# Reading a nanobody interface on ribosomal protein uL29

The starting design is a 125-residue nanobody set against the helices and N-terminal stretch of large ribosomal subunit protein uL29 from Leptonema. All structures and outcomes here come from computation, and none has been measured.

Target: MATKVKMKDLSSADLQNQLESLRTELREARFQFGITRTITNPARVRKAKKDISRILTLLHERNRKGSN

Starting nanobody: QVQLVETGGGLVQAGGSLRLSCAASGRIPSRPIMAWFRQAPGTEREFVALITVSGVTYYADSVKGRFVISRDNDKNMAYLQMNSLKSEDTAIYYCGAPHYISENFPPTERNFDYWGQGTQVTVSS

Predicted starting complex, target first:
């Protein structure tokens, strides 16, 4: 049985920090594409976009219920 | 980006205790989620424990109840208190940090982006 860290177990502060990291990663990928016209790791970029959406959803849900 | 430095390793008798420290510096983003891994000769680095910035903790089954991870956000430090040490705990212990925690994140070596140099822990019988 493998230990898995659940995104919903992170604090809102943790999620905000991760959002900044993910946005930096996508910004770097866009910069590299502008230079090489290739995406080095398309699956990683796609996953990052999905995880950004997940984080934003979690943060939005917490705002509706009040801050955590 | 993030620089990690481990200290506190050494030789200890079975049943004894040891406390490891990890100092984090040079951050983007501000403060990292921090974890401990260990590696015995001939094996891959295995997950030991993880602590989030807010203090949520996760442990490998093999160390649960014996090891305690903690952190000091003001000093940007993480600690691993190792109690009831056994010979199978002998390993190089590494402090690690991921770029981010994805959904259902498996804390495996390939999912961590920043590593310290490691500190040797040797448990004698």
């Amino acid at each position: 049985m493998a230990t898995k860290v659940k995104m919903k177990d992170l604090s809102s502060a943790d999620l905000q920090n991760q959002l900044e990291s993910l946005r930096t990663e996508l910004r770097e990928a866009r910069f590299q594409f502008g230079i090489t016209r290739t995406i080095t790791n398309p699956a990683r970029v796609r996953k990052a976009k999905k995880d950004i959406s997940r984080i934003l959803t979690l943060l939005h849900e917490r705002n509706r219920k009040g801050s955590n | 980006q993030v620089q990690l430095v481990e200290t506190g390793g050494g030789l200890v008798q079975a049943g004894g205790s040891l406390r490891l420290s990890c100092a984090a510096s040079g951050r983007i983003p501000s403060r990292p989620i921090m974890a401990w891994f260990r590696q015995a000769p001939g094996t891959e680095r295995e997950f030991v424990a993880l602590i989030t910035v807010s203090g949520v903790t996760y442990y490998a089954d093999s160390v649960k109840g014996r090891f305690v991870i903690s952190r000091d956000n003001d000093k940007n430090m993480a600690y691993l208190q190792m109690n009831s040490l056994k010979s199978e705990d002998t390993a190089i212990y590494y402090c690690g940090a991921p770029h981010y925690i994805s959904e259902n994140f498996p804390p495996t070596e390939r999912n961590f982006d920043y590593w310290g140099q490691g500190t040797q822990v040797t448990v004698s019988s």

Numbering runs sequentially along each chain, not by an antibody scheme. The nanobody's CDR2 hydrogen-bonds to target D14. CDR3 reaches across target Q18, L22 and D51, then runs alongside target V5, while framework residue F47 rests on target T3. Each mutant is compared with the parent sequence, the best design up to that point.

## CDR3 and the edges of CDR2

Q: What do V56T in CDR2 and N104I in CDR3 do?

A: They are predicted to weaken binding, and the mutant has no reliable pose. In the parent, V56 only grazes target D9, and N104 grazes target K4, V5 and K6. Such light contacts do not explain the loss.

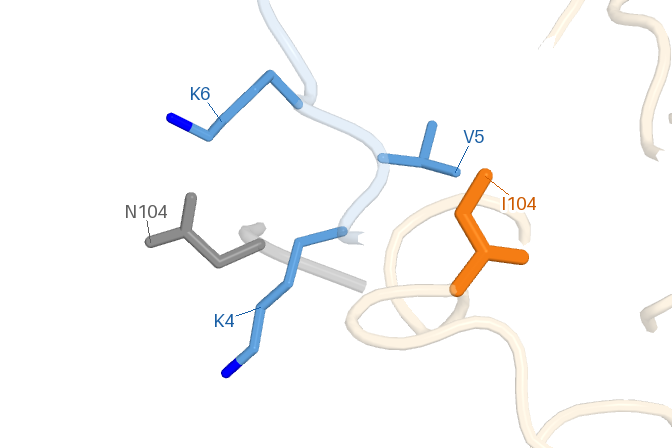
N104I laid onto the parent's pose near target K4, V5 and K6, with the old side chain gray, the new one orange and target residues blue. In every panel, a dashed line is a polar contact in that particular model; the text counts only contacts that most of the models share.

Q: How does CDR3 take I101L with P106R?

A: This mutant comes out ahead in the prediction and becomes the parent. L101 keeps isoleucine's contacts with target L10 and Q18 but leaves V5, while R106 sits near the like-charged target K4. Neither looks like an obvious gain. Nearby, E103 trades its salt bridge with target R54 for a hydrogen bond to the M7 backbone, and nanobody R31 and N104 gain bonds to target N17 and K6. The benefit may lie in this resettling.

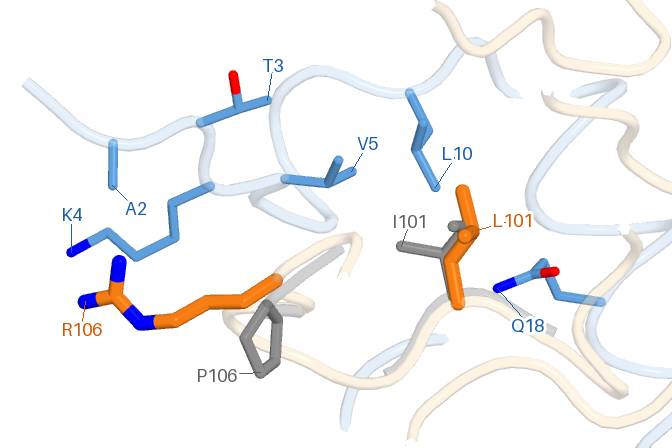
I101L and P106R with target K4, V5, L10 and Q18.

Q: What about L101Q and R106E at the same positions?

A: The pair falls far behind in the prediction, with no dependable pose. Glutamate ought to suit target K4, but glutamine puts a polar group where leucine lay against target L10. That cost may dominate, though the substitutions are not tested apart.

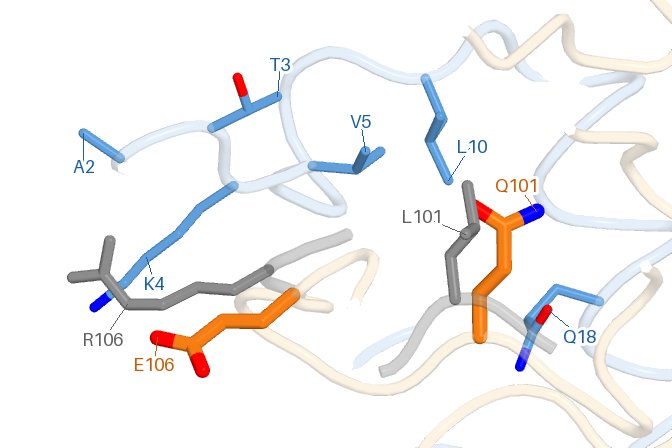
L101Q and R106E with target K4, V5, L10 and Q18.

Q: Does H99P in CDR3 make a difference?

A: Predicted binding stays about level, so the parent stands. Histidine hydrogen-bonds to the backbone of target S21 and leans on E25. Proline only brushes them, suggesting that those contacts contribute little.

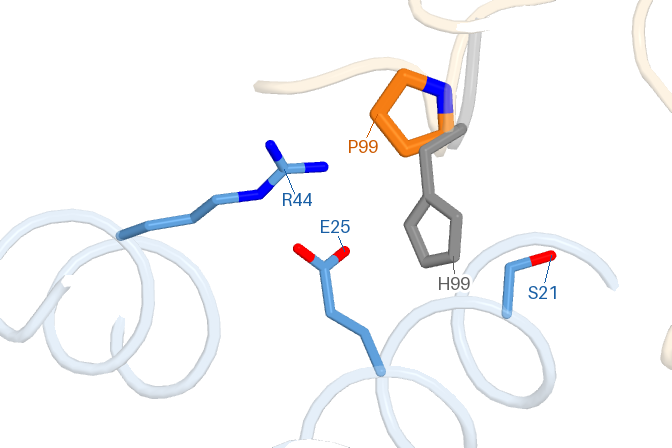
H99P with target S21, E25 and R44.

Q: What happens with T52I and S54D in CDR2?

A: They are predicted to weaken binding severely, leaving no trustworthy pose. Both original residues hydrogen-bond to target D14, and S54 also reaches target S11. Isoleucine has no hydroxyl to offer, and aspartate would probably repel D14.

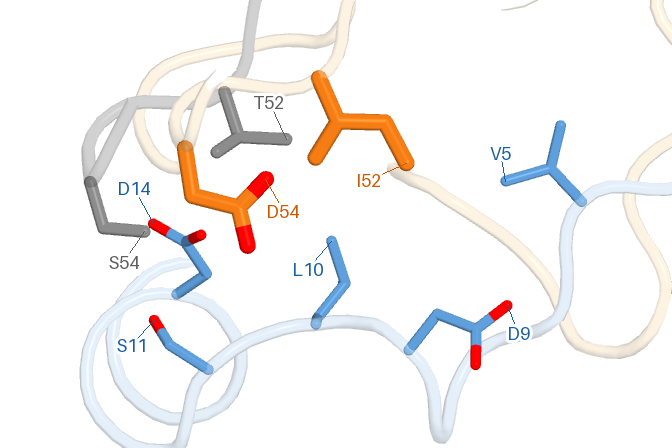
T52I and S54D with target L10, S11 and D14.

Q: What does an added hydroxyl, F105Y, do in CDR3?

A: It leaves the mutant behind in the prediction. The backbone hydrogen bond with target V5 survives, but the ring no longer packs against that valine. A more polar ring seems to fit this spot less well.

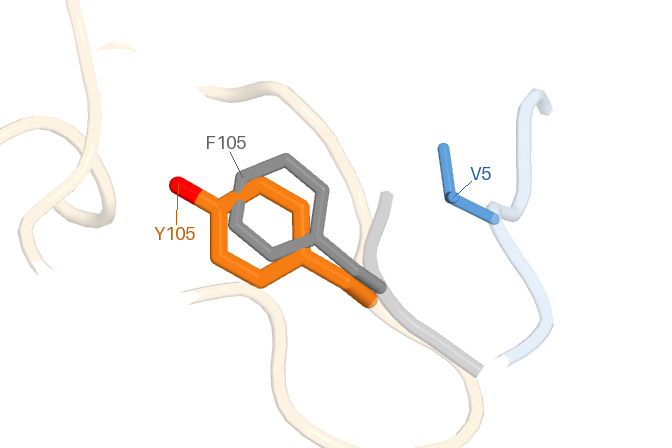
F105Y with target V5.

Q: How do S54L in CDR2 and D113I in CDR3 fare?

A: Predicted binding drops sharply, and no pose is convincing. Leucine cannot make serine's side-chain bonds to target S11 and D14, and isoleucine cannot keep aspartate's salt bridge with target R44. Either loss could be responsible.

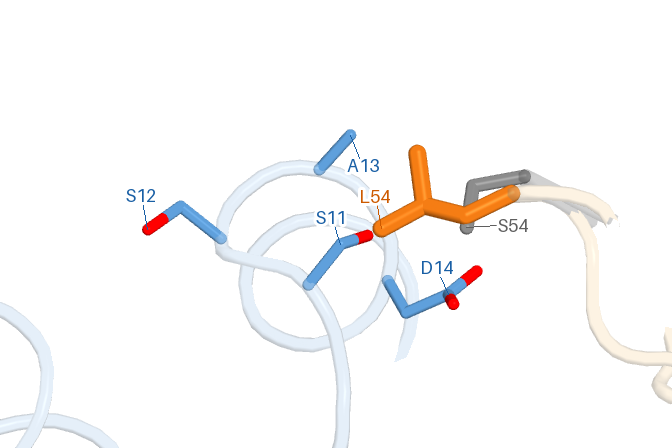
S54L laid onto the parent's pose near target S11 and D14.

Q: What if CDR3 takes two tyrosines, L101Y and E103Y?

A: The mutant lands far behind in the prediction, its placement uncertain. L101 fits against target L10 and Q18, while E103 lies against target M7 and R54 and bonds to the M7 backbone. The rings may be too bulky for these spaces.

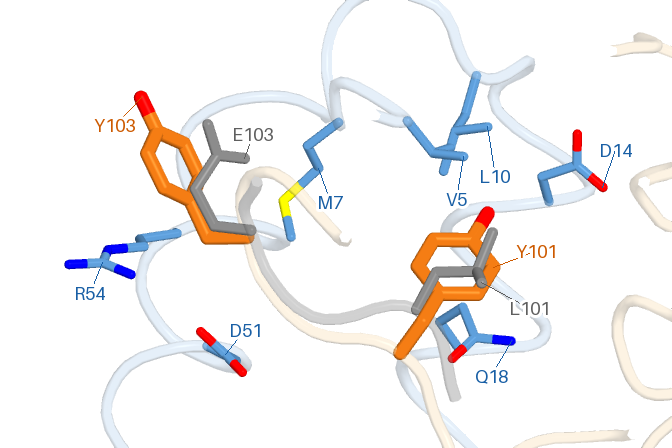
L101Y and E103Y with target M7, L10, Q18 and R54.

## CDR1, CDR2 and their CDR3 neighbours

Q: What follows from S30I in CDR1 with N104Q in CDR3?

A: Much weaker binding is predicted, without a credible pose. S30 hydrogen-bonds to target S21, which isoleucine's side chain cannot do. N104 now contacts target K4, V5 and K6, and glutamine's extra length might disturb that fit.

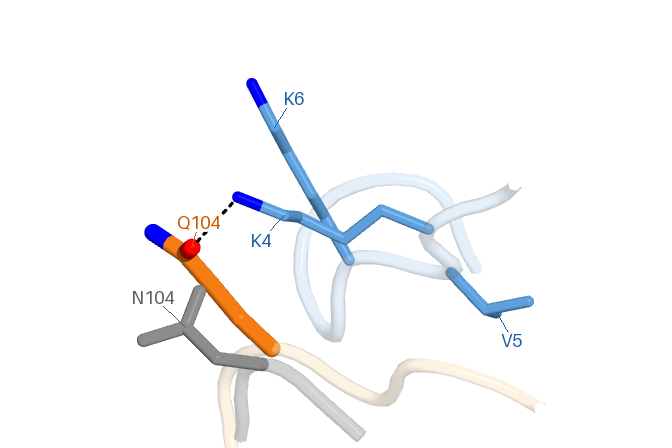
N104Q with target K4, V5 and K6.

Q: What does one more carbon, V56I, do in CDR2?

A: It is predicted to strengthen binding, and I56 joins the parent sequence. Valine only skims target D14, whereas isoleucine reaches target L10, plausibly covering more of that hydrophobic side chain. In CDR1, P29 and I33 also settle against target T24 and Q18.

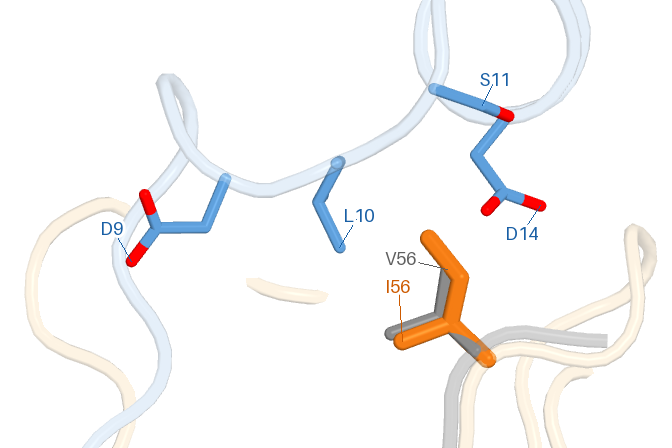
V56I with target L10 and D14.

Q: How about T52S in CDR2 with Y100Q in CDR3?

A: This pair comes out behind in the prediction. Serine keeps the hydrogen bond to target D14 but loses threonine's packing. Glutamine retains target L22 and bonds to E25, yet gives up tyrosine's contacts with Q18 and D51. Nanobody L101 also loses contacts with target L10 and Q18, and gains elsewhere apparently fail to compensate.

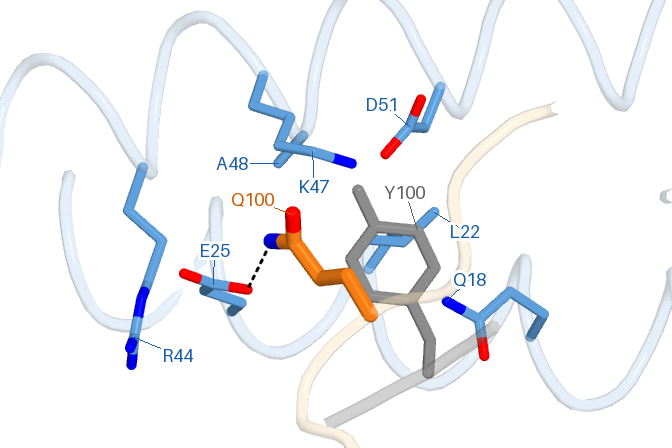
Y100Q with target Q18, L22, E25 and D51.

Q: What comes of T52M and Y58F in CDR2?

A: Binding is predicted to weaken. F58 rests on target T3 and V5 just as tyrosine does. M52 reaches target L10 but loses the hydrogen bond to D14, and nanobody I56 comes off L10. The contacts point to position 52, without proving it.

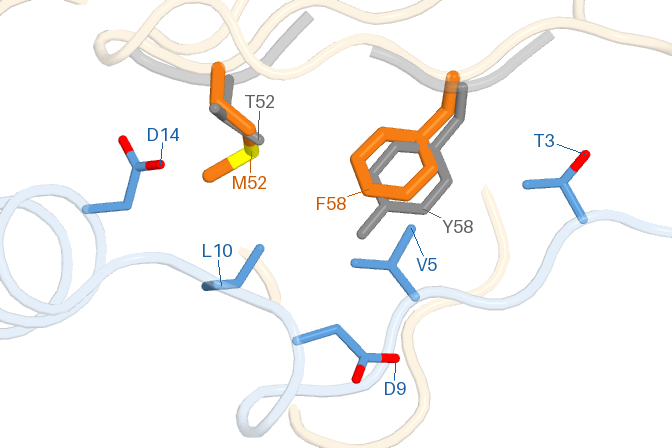
T52M and Y58F with target T3, V5, L10 and D14.

Q: What do R27N in CDR1 and F105V in CDR3 change?

A: They put the mutant behind in the prediction. Neither residue at 27 makes steady contact with the target. V105, like the earlier tyrosine, keeps the backbone bond to target V5 but loses the packing, and nanobody F47 leaves target T3. Phenylalanine's fit again appears to matter.

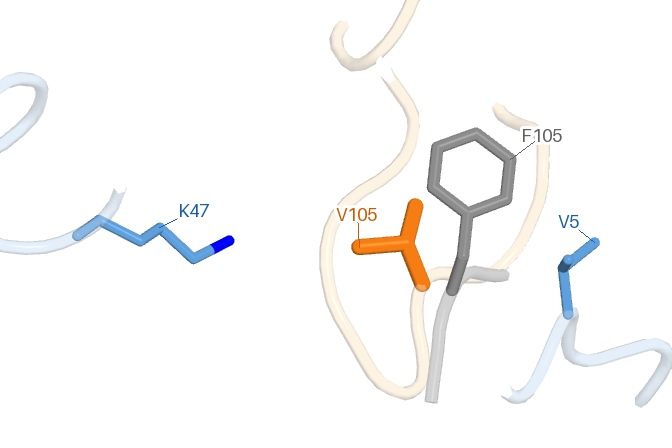
F105V with target V5 and K47.

Q: What about I33P in CDR1 with P98V in CDR3?

A: Together they are predicted to strengthen binding, and both enter the parent. P33 has less contact with target Q18 than isoleucine did, and position 98 stays clear of the target. However, nanobody V53 now packs against target D14, and L101 regains target V5. Moving a proline between loops may reshape them, an indirect effect that cannot be assigned to either substitution.

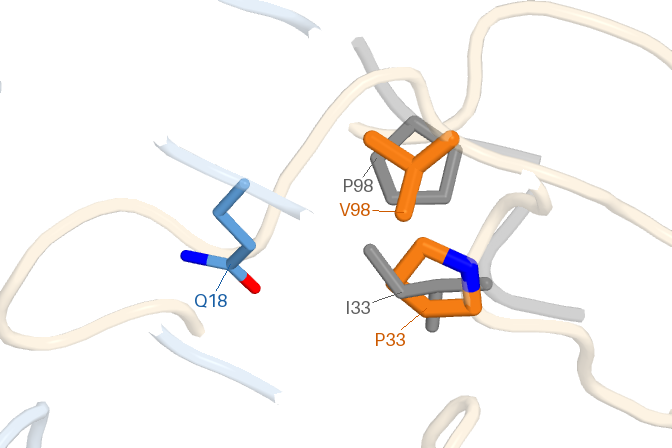
I33P and P98V with target Q18.

## Across the helices and the N-terminal stretch

Q: How does CDR3 respond to Y100V and P107G?

A: Predicted binding falls steeply. Tyrosine spans target M7, Q18, L22 and D51, hydrogen-bonding to the last, while valine reaches only L22. Glycine largely gives up proline's contact with target T3 and may loosen the loop. Nanobody H99 and E103 lose hydrogen bonds too.

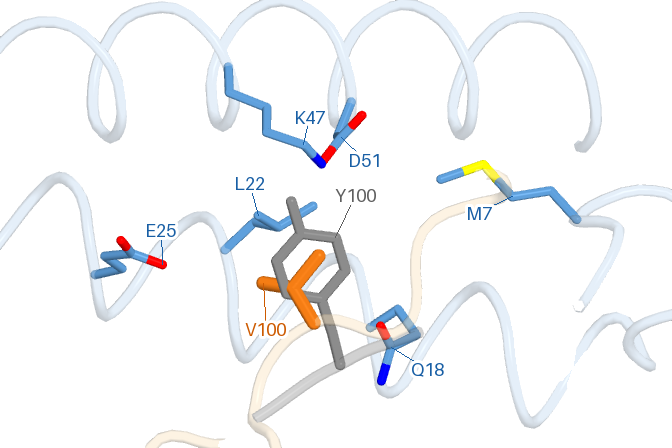
Y100V with target M7, Q18, L22 and D51.

Q: Does R31P in CDR1 shift anything?

A: The prediction hardly moves, and the parent is retained. The backbone hydrogen bond to target N17 disappears, as does nanobody V53's packing on target D14. Neither seems essential here.

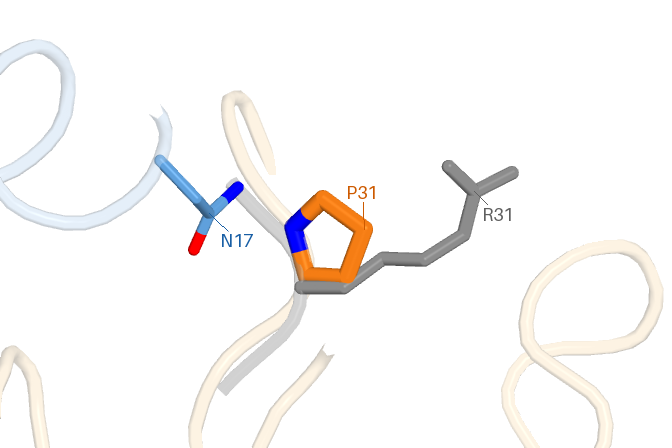
R31P with target N17.

Q: What is the effect of Y58E in CDR2 with E103S in CDR3?

A: The pair is predicted to weaken binding. E58 keeps target V5 but loses T3. Serine lacks the salt bridge E103 now makes with target K6, along with its bond to the M7 backbone. Nanobody N104 also loses its bonds to target V5 and K6, suggesting a looser hold on this stretch.

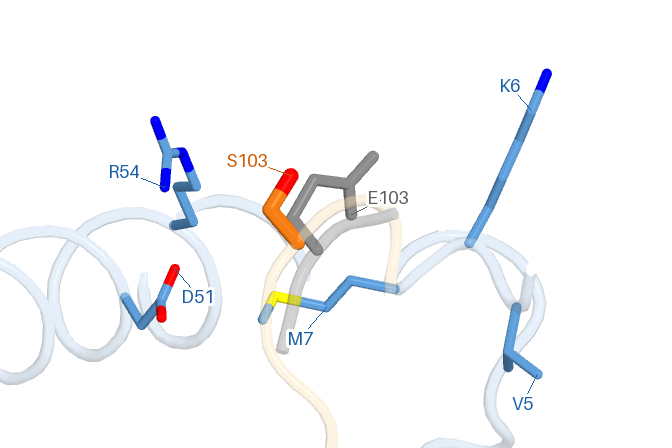
E103S with target K6, M7 and R54.

Q: How does H99P behave in the current parent?

A: It again comes out about even in the prediction and is not adopted. Proline keeps a backbone hydrogen bond to target S21 and exchanges histidine's bond to R44 for packing on E25, apparently a fair trade.

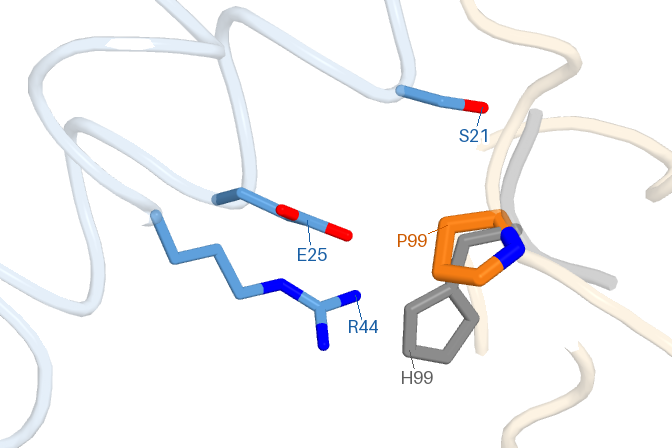
H99P with target S21, E25 and R44.

Q: What do S30E in CDR1 and T52D in CDR2 do?

A: They send the mutant far behind in the prediction, with no secure pose. S30 by now only brushes target N17 and S21, but T52 still bonds to target D14. Placing an aspartate beside that acid is the likelier problem.

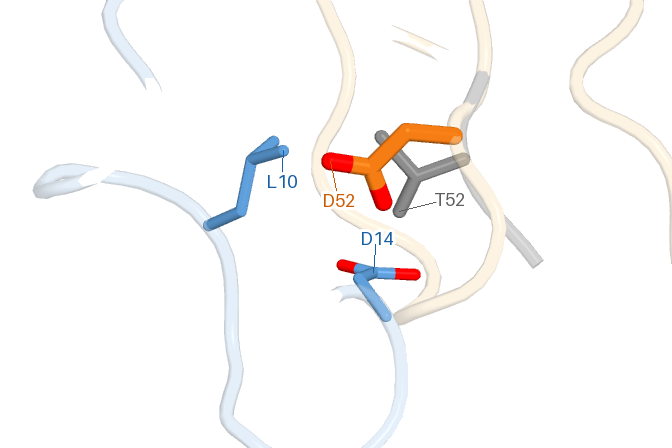
T52D laid onto the parent's pose near target L10 and D14.

## The whole interface

The best design carries I33P, V56I, P98V, I101L and P106R. It comes out far ahead of the start in the prediction, with a confidently modelled interface.

Final nanobody: QVQLVETGGGLVQAGGSLRLSCAASGRIPSRPPMAWFRQAPGTEREFVALITVSGITYYADSVKGRFVISRDNDKNMAYLQMNSLKSEDTAIYYCGAVHYLSENFRPTERNFDYWGQGTQVTVSS

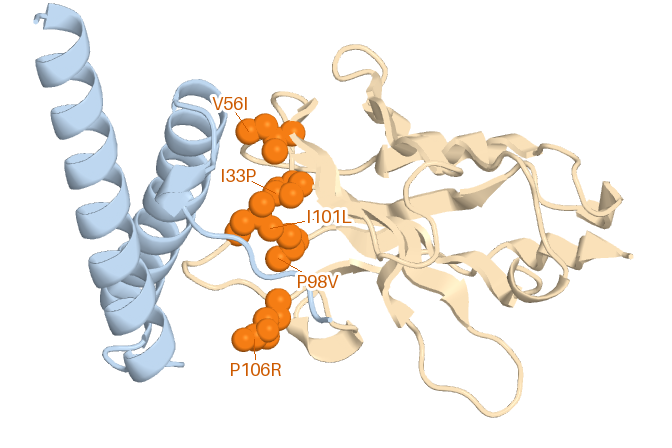
The final complex, with the target pale blue, the nanobody pale orange and side chains that differ from the start as orange spheres.

The predictions favor a binder that gives target D14 small hydroxyl partners, T52 and S54, and covers target V5 and L10 with fitted hydrophobic side chains: I56, L101 and F105. They also favor Y100 spanning the helices to target D51, E103 beside target K6, and backbone pairing from N104 and F105 to target V5. Nanobody Y58 and P107 cover target T3, while positions 31 and 99 tolerate proline.

The substitutions to avoid, on these predictions, are acids or hydrophobic replacements at 52 and 54, smaller residues at 100, glutamine or tyrosine at 101, and tyrosine or valine at 105. Most were tested in pairs, so their individual costs remain inferences. The clearest single-substitution lessons are isoleucine over valine at 56 and phenylalanine over tyrosine at 105.